# Designing a minibinder for an HRDC domain-containing protein

The target is an HRDC domain-containing protein from Chloroflexota.

Target sequence: MSSQTKESIEFELLTTSQQIADLARTLSAESDIAIDTESNSRHGYPEKVCLIQVATKSHVYLIDTLAVDDMAPFGEVLADESVMKVAQGAEYDVRCLDRQWGFRIRNLFDTAIAARFVGMERTGLSALIETLLGVTIPKLARLQKSDWARRPLSPEALSYAATDVSHLLDLRKILDSKLRALSRSTWAAEEFERTEDIRYTGPDPDTAFLSIKGSRKLNGQQKAVLKRLFSVREAEARQRDRPPYFVLPHETLLLLASEPKSDLASIPALKRQHRSRLGRQLRTAIQQGFTDPPIKNPPRSRGIPTTPITIERLQKLKKWRLKLGEQLTLDPALLWPMASLERLAKSPHTLDAELGSPDVRRWQREEFAAALGAALG

Starting binder: MLSDYFKDEEEAYAYFALKAWFLGLNFNEDDMEDLLKFLDEAEKRGEDVLKDPFSFIRRFADYYR

Predicted complex (target, then binder):
């Protein structure tokens, strides 16, 4: 197969609700379409979908989601089971579309998931295009960092976005054929269905602050203060439309939590803001955190074995999964959920109940339940 | 490659924590330390994590959680 680089992708930029309604009618007649999104995740908070790319067999469309008032006709195409949506690593797109418009994708084919099930080690989009299509796509880090909310978008940014979506339908054809040859189409289909069902839930407000670097060393009362400070930074980040780490560094949050009598005026990150609304909110958060119940560290890593027999069982089950992966030329992580192995290591007599767990896929149960039972014996 | 994308380790840490939150993964600091070790290993193998960080984080979660 000859190698070819696609450099001049023609596209149509859509900026009006009428254009979206017209596009939706065109797309409803297609058997499959490719989709991708661009968000302003490095520049805004919470991030927004700023551009949606769509490819048919013959054309590429770029939707300016910031300009279009009525996206609902496109949402109907996403939900239309007669039209396959091809995407790469679609979990992000599903969550974005749900958060921003409540849209649901039905009839999904995820090229990254499919690539995993055919045994590929490199499943990133550029790697798939190069390996399966023989086309080299230049990596343009500057364009990956683009502020996708900026208007107008440069011609270079638009061409970059159009290129990303333009290969997906060709990838699907190859990957679908490989899945069928391996008799793994139903495995991948179940994973596509699970991706379709994902909803955006956002960070857990009770525990999100525990990701702050250094938070584990704080005592319980200091953690309660940090939780309040974290919420203040979150609210300020949303108000400023900027990522939280650009609002205040984690060192400042830790300092205020650990040394709550600190003079805010003396803290470098707060020199210009200690008399502002943010400074007042930080002082209030410190006072409130002192009266909140102390917060305990969560256990390190869910399912850490606590007894010698549990440790031994878990190692045996992990070895079983590794051997199975070698036999099938598949990543062991696909073959059985770690959380399920951890539960079985603690309570091996619960195997039948575990096979019905929502973590365990139907295809995993059908293929590996007997072998798993033997590995427990 | 990661040094070209981030100013320092703090920015990289914060970036991946935000991405994990977006996926609903509620990682604490211990989870983040393990994720960054997983990232170091992927980077040594030449994997282009930044092209699709969400798939990377999901693979980590499937392996460790």
């Amino acid at each position: 197969m000859s190698s070819q680089t696609k450099e001049s992708i023609e596209f149509e930029l859509l900026t009006t609700s009428q254009q979206i309604a017209d596009l939706a009618r065109t797309l409803s007649a297609e058997s499959d379409i490719a989709i991708d999104t661009e968000s302003n995740s490095r520049h805004g908070y919470p991030e927004k979908v700023c551009l949606i790319q769509v490819a048919t067999k013959s054309h590429v469309y770029l939707i300016d989601t910031l300009a279009v008032d009525d996206m609902a006709p496109f949402g109907e195409v996403l939900a239309d089971e007669s039209v396959m949506k091809v995407a790469q690593g679609a979990e992000y797109d599903v969550r974005c579309l749900d958060r921003q418009w409540g849209f649901r994708i039905r009839n999904l084919f995820d090229t990254a998931i499919a690539a995993r099930f055919v045994g590929m080690e490199r499943t990133g989009l550029s790697a798939l295009i190069e390996t399966l299509l023989g086309v080299t796509i230049p990596k343009l880090a500057r364009l990956q960092k683009s502020d996708w909310a900026r208007r107008p978008l440069s011609p270079e940014a638009l061409s970059y976005a159009a290129t990303d979506v333009s290969h997906l339908l060709d990838l699907r054809k190859i990957l679908d054929s490989k899945l069928r040859a391996l008799s793994r189409s139903t495995w991948a289909a179940e994973e596509f269905e699970r991706t379709e069902d994902i909803r955006y839930t956002g960070p857990d407000p009770d525990t999100a602050f525990l990701s702050i670097k250094g938070s584990r060393k704080l005592n319980g009362q200091q953690k309660a203060v940090l939780k309040r400070l974290f919420s203040v930074r979150e609210a300020e980040a949303r108000q400023r439309d900027r990522p939280p780490y650009f609002v205040l560094p984690h060192e400042t949050l830790l300092l205020l939590a650990s040394e709550p009598k600190s003079d805010l005026a003396s803290i470098p990150a707060l020199k210009r803001q200690h008399r502002s609304r943010l400074g007042r909110q930080l002082r209030t958060a410190i006072q409130q955190g002192f009266t909140d119940p102390p917060i305990k560290n969560p256990p390190r890593s869910r399912g850490i074995p606590t007894t010698p027999i549990t440790i031994e069982r878990l190692q045996k089950l992990k070895k079983w999964r590794l051997k199975l992966g070698e036999q099938l030329t598949l990543d062991p992580a696909l073959l059985w959920p770690m959380a399920s192995l951890e539960r079985l290591a603690k309570s091996p007599h619960t195997l039948d109940a575990e096979l019905g767990s929502p973590d365990v896929r139907r295809w995993q149960r059908e293929e590996f339940a007997a072998a798993l039972g033997a590995a427990l014996g | 490659m990661l040094s070209d994308y981030f100013k320092d380790e703090e920015e990289a840490y914060a970036y991946f924590a935000l991405k994990a939150w977006f996926l609903g993964l509620n990682f604490n600091e211990d989870d983040m330390e393990d994720l960054l070790k997983f990232l170091d290993e992927a980077e040594k193998r030449g994997e282009d994590v930044l092209k699709d960080p969400f798939s990377f984080i999901r693979r980590f979660a499937d392996y460790y959680r």

All structures and outcomes here are computed predictions, and none has been checked by experiment.

## Trial 1

The replacement under evaluation is glutamate 10 to aspartate, and the result is predicted to bind more tightly than the starting design. In the binder's first helix, Glu10 hydrogen-bonds to the target's His250. Asp10 gives up that bond but still rests against His250 and forms a salt bridge with the target's Lys213. Both acids sit near the like-charged target Glu251, so the new charge pair probably explains the gain. This design becomes the current lead.

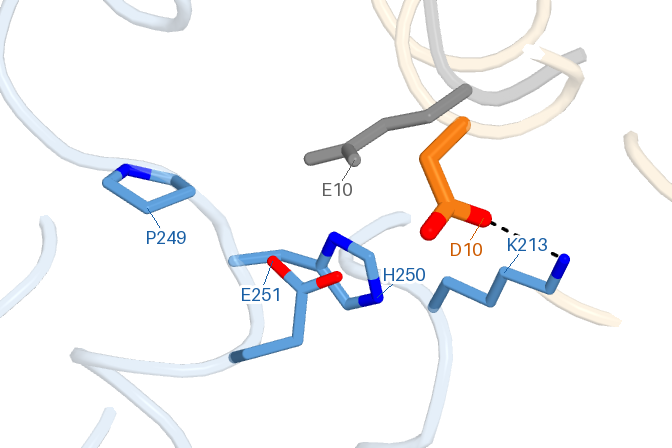
Glutamate 10 to aspartate beside Lys213, His250 and Glu251, with the old side chain gray, the new one orange and target residues blue. Throughout, dashed lines are the polar contacts of just the one model drawn; a bond that most other predictions lack is treated as absent in the text.

## Trial 2

Tyrosine 5 to asparagine: essentially no change in predicted binding. This loop position loses its ring's packing against the target's Arg42 and Lys145 but keeps its backbone hydrogen bond to Arg42. New contacts elsewhere, including binder Tyr64 against target Arg302, may compensate. The current lead stands.

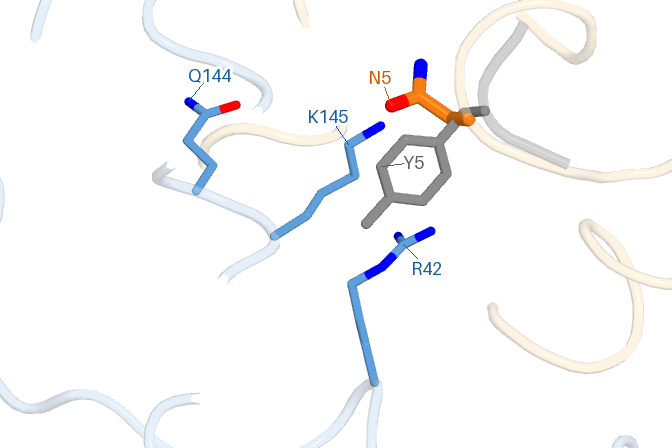
Tyrosine 5 to asparagine, with target Arg42, Gln144 and Lys145.

## Trial 3

Following aspartate 10 to valine and arginine 58 to lysine, the target is predicted to be bound far worse than by the current lead. The model finds no reliable placement for the binder. Valine cannot keep Asp10's salt bridge to target Lys213. In the third helix, lysine preserves Arg58's charge but may not reproduce its pairing with target Glu91. Either replacement could be responsible, and both are dropped.

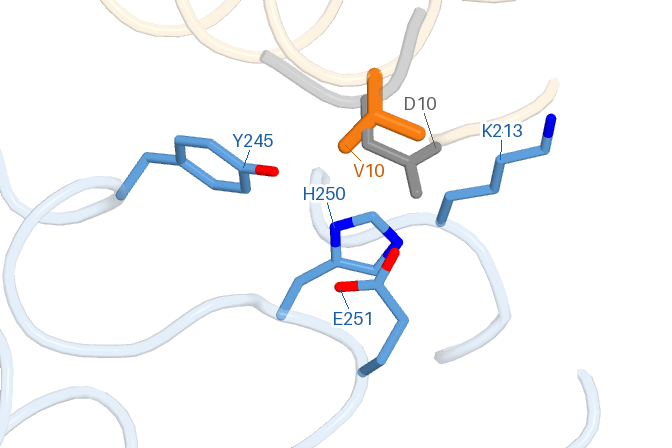
Aspartate 10 to valine, with target Lys213, Tyr245, His250 and Glu251.

## Trial 4

With phenylalanine 6 to aspartate and phenylalanine 54 to leucine in place, the binder is expected to bind far worse. Its position on the target becomes uncertain, leaving no new contacts to interpret. In the current lead, loop residue Phe6 only grazes target Arg42, while Phe54 in the third helix lies against target Tyr92. Losing these rings could disturb the interface or the binder's own fold, but their effects cannot be separated. Neither replacement is kept.

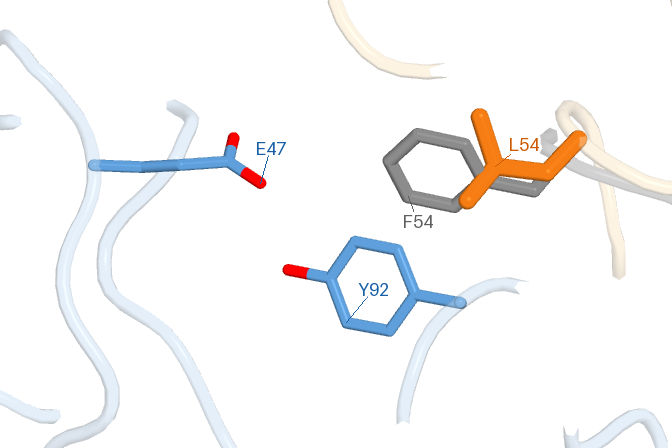
Phenylalanine 54 to leucine, with target Glu47 and Tyr92.

## Trial 5

The asparagine 26 to glycine variant is predicted to bind about as strongly as the current lead. Asn26, in the loop after the first helix, makes only marginal contact with target Asp204 here, and glycine makes no lasting contact. The side chain apparently contributes little in this setting. Asn26 stays.

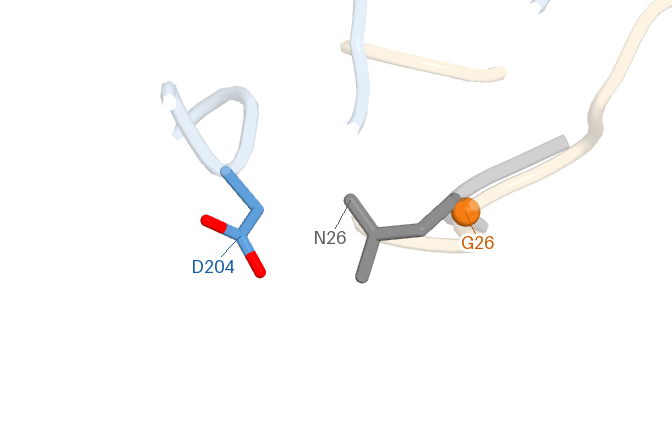
Asparagine 26 to glycine, with target Asp204.

## Trial 6

Under evaluation are tyrosine 13 to tryptophan and phenylalanine 27 to proline, which together give a tighter predicted binder. In the first helix, Trp13 preserves tyrosine's hydrogen bond to the backbone of target Ser211 and its packing against Lys213, though it no longer packs against Ser211. Loop residue Phe27 scarcely reaches Ser211, whereas Pro27 hydrogen-bonds to it through the backbone. Binder Met32 also settles against that serine, while Asn28 loses its packing with target Leu210.

Proline may stiffen the loop in a useful shape, although neither replacement is tested alone. Both enter the current lead.

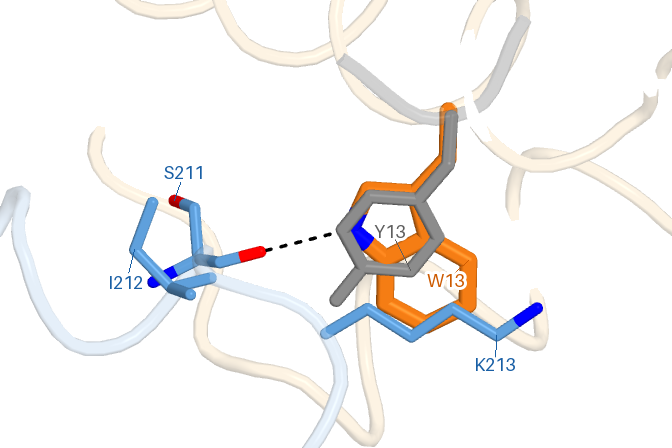
Tyrosine 13 to tryptophan, with target Ser211, Ile212 and Lys213.

## Trial 7

Lysine 19 to glutamine: a worse binder, by prediction. From the first helix, Lys19 hydrogen-bonds to target Ser41 and forms a salt bridge with Glu47. The shorter, neutral glutamine hardly engages either, suggesting that this site needs both reach and positive charge. The salt bridge from binder Glu11 to target Arg42 also disappears. Lys19 is retained.

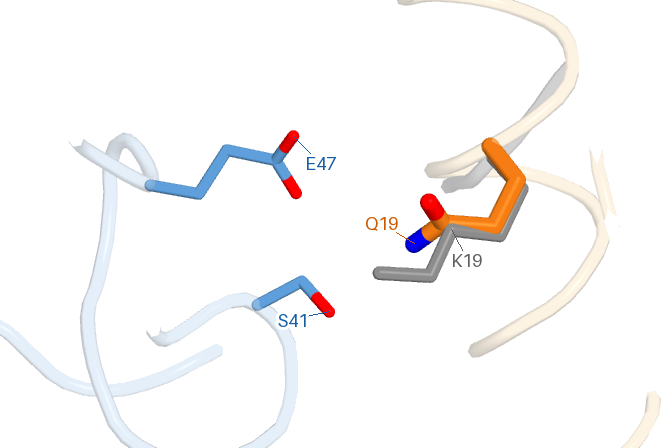
Lysine 19 to glutamine, with target Ser41 and Glu47.

## Trial 8

Following aspartate 10 to asparagine, modelled binding is far worse than for the current lead. Asn10 hydrogen-bonds to target Glu251 but loses the Lys213 salt bridge and the packing against His250. Binder Tyr5 and Glu11 also lose their hold on target Arg42. Because asparagine nearly matches aspartate in size, the negative charge seems to be worth more than relief from Glu251's repulsion. That reading also fits the valine result. Asp10 stays.

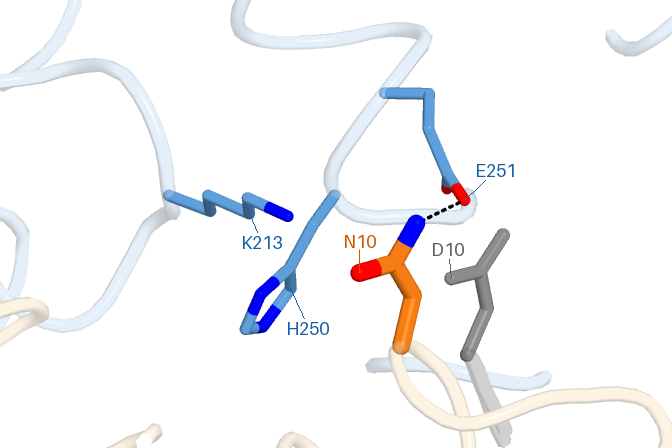
Aspartate 10 to asparagine, with target Lys213, His250 and Glu251.

## Trial 9

With asparagine 28 to valine in place, the binder is expected to bind less well. Asn28 only skirts the target, while Val28 packs against its Leu210. However, binder Trp13 loses its packing with target Lys213, Trp21 its hydrogen bond to Ser211, and Glu11 its salt bridge to Arg42. The branched valine may reshape this loop and shift the binder, costing more than the hydrophobic contact earns. The current lead is unchanged.

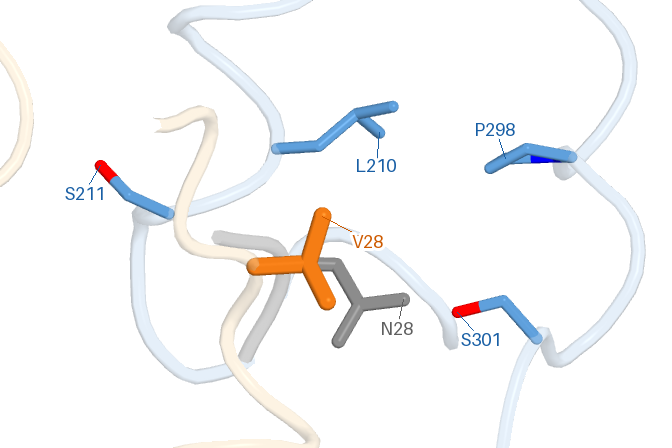
Asparagine 28 to valine, with target Leu210, Ser211, Pro298 and Ser301.

## Trial 10

The aspartate 62 to glutamine variant is computed to bind about as strongly as the current lead. Near the end of the third helix, Asp62 lightly brushes target Arg116 and Met338, whereas the longer glutamine hydrogen-bonds to Arg116. The new bond may simply offset the lost charge attraction. The replacement is not adopted.

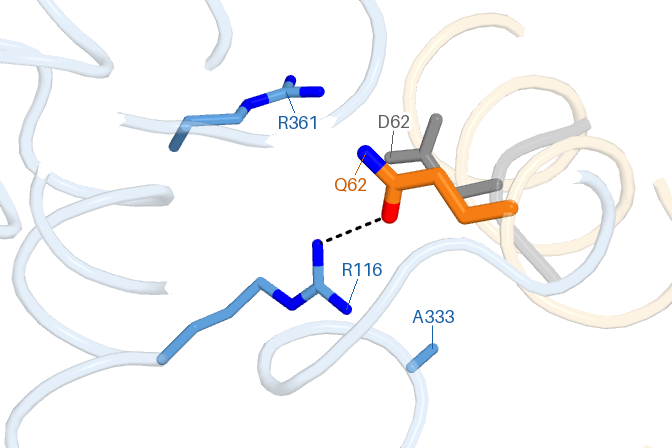
Aspartate 62 to glutamine, with target Arg116, Ala333 and Arg361.

## Trial 11

The replacements evaluated are asparagine 26 to histidine and aspartate 31 to asparagine, and the result is a looser predicted binder. In the current lead, Asn26 hydrogen-bonds to the backbone of target Asp204, and Asp31 in the second helix to target Ser301. Neither new side chain holds a contact, and the hydrogen bonds from binder Trp21 and Pro27 to target Ser211 vanish. Glycine was tolerated at position 26, but in an earlier lead, so the loss cannot be assigned to Asn31 alone. Both are discarded.

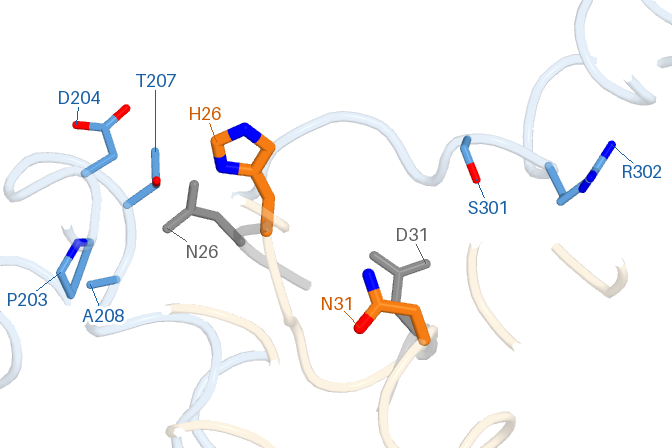
Asparagine 26 to histidine and aspartate 31 to asparagine, with target Asp204, Ala208, Ser301 and Arg302.

## Trial 12

Leucine 18 to phenylalanine: much weaker predicted binding. Leu18, in the first helix, nestles against target Tyr45 and Pro244, while phenylalanine keeps only Pro244. Binder Trp21, Pro27 and Met32 also lose contacts with target Ser211. The rigid ring is probably too bulky for this site and displaces the helix. Leu18 remains.

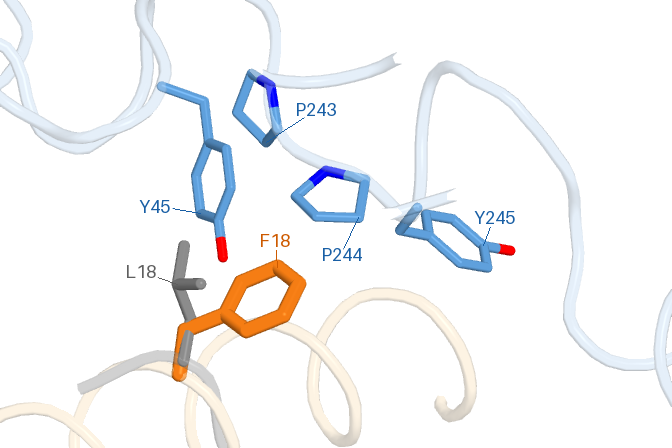
Leucine 18 to phenylalanine, with target Tyr45, Pro244 and Tyr245.

## Trial 13

Following serine 55 to valine, the target is predicted to be bound better than by the current lead. Ser55, in the third helix, makes only glancing contact with target Gly89. Val55 packs against target Gln88 and Ala112, plausibly filling space that serine leaves open. Elsewhere, binder Leu18 takes over from Glu11 in packing against target Tyr245, and Glu43 gains a salt bridge to target Lys139. Val55 is carried forward.

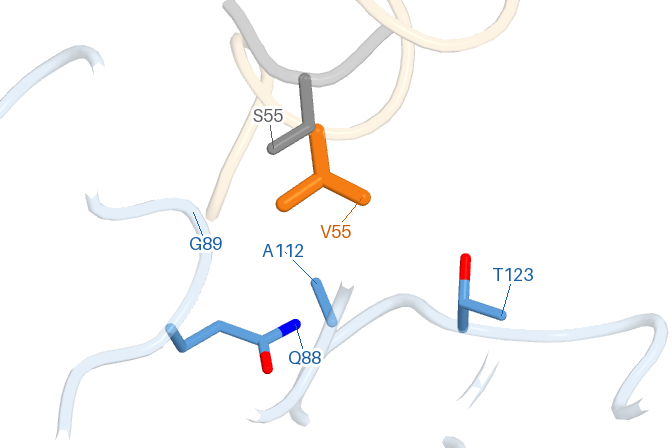
Serine 55 to valine, with target Gln88, Gly89, Ala112 and Thr123.

## The final design

The best design combines Asp10, Trp13, Pro27 and Val55, and is predicted to bind far better than the starting binder.

Final sequence: MLSDYFKDEDEAWAYFALKAWFLGLNPNEDDMEDLLKFLDEAEKRGEDVLKDPFVFIRRFADYYR

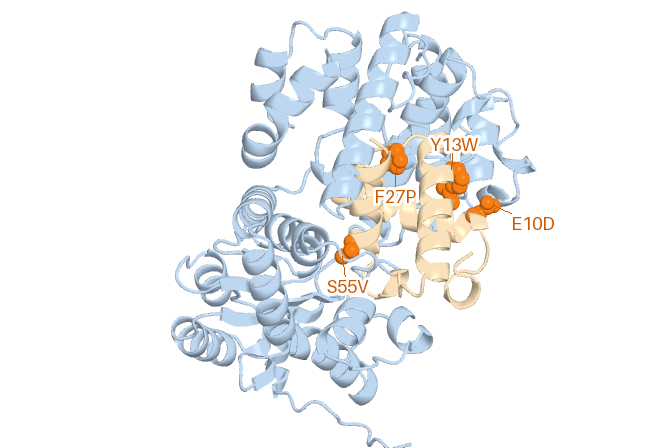
The final complex, with the target pale blue, the binder pale orange and side chains that differ from the start as orange spheres.

## What this target wants

The predictions favor close-fitting hydrophobic groups: binder Leu18 against target Tyr45, Pro244 and Tyr245, and Val55 against Gln88 and Ala112. Binder Trp21 and Phe22, never varied, supply aromatic packing against target Phe230 and Tyr92 respectively. Trp13 and Pro27 are favored as a pair beside target Ser211.

They also favor matched charges, with a short acid at binder position 10 for target Lys213 and a long base at 19 for Glu47. In the final model, acids along the binder's second helix meet target Arg216, Arg300 and Arg302. Binder positions 5 and 62 appear more forgiving.

The predictions argue against neutralizing positions 10 or 19, a bulky ring at 18, or valine at 28. Binder Phe6, Asp31, Phe54 and Arg58 are safest left alone, though each was replaced only as part of a pair.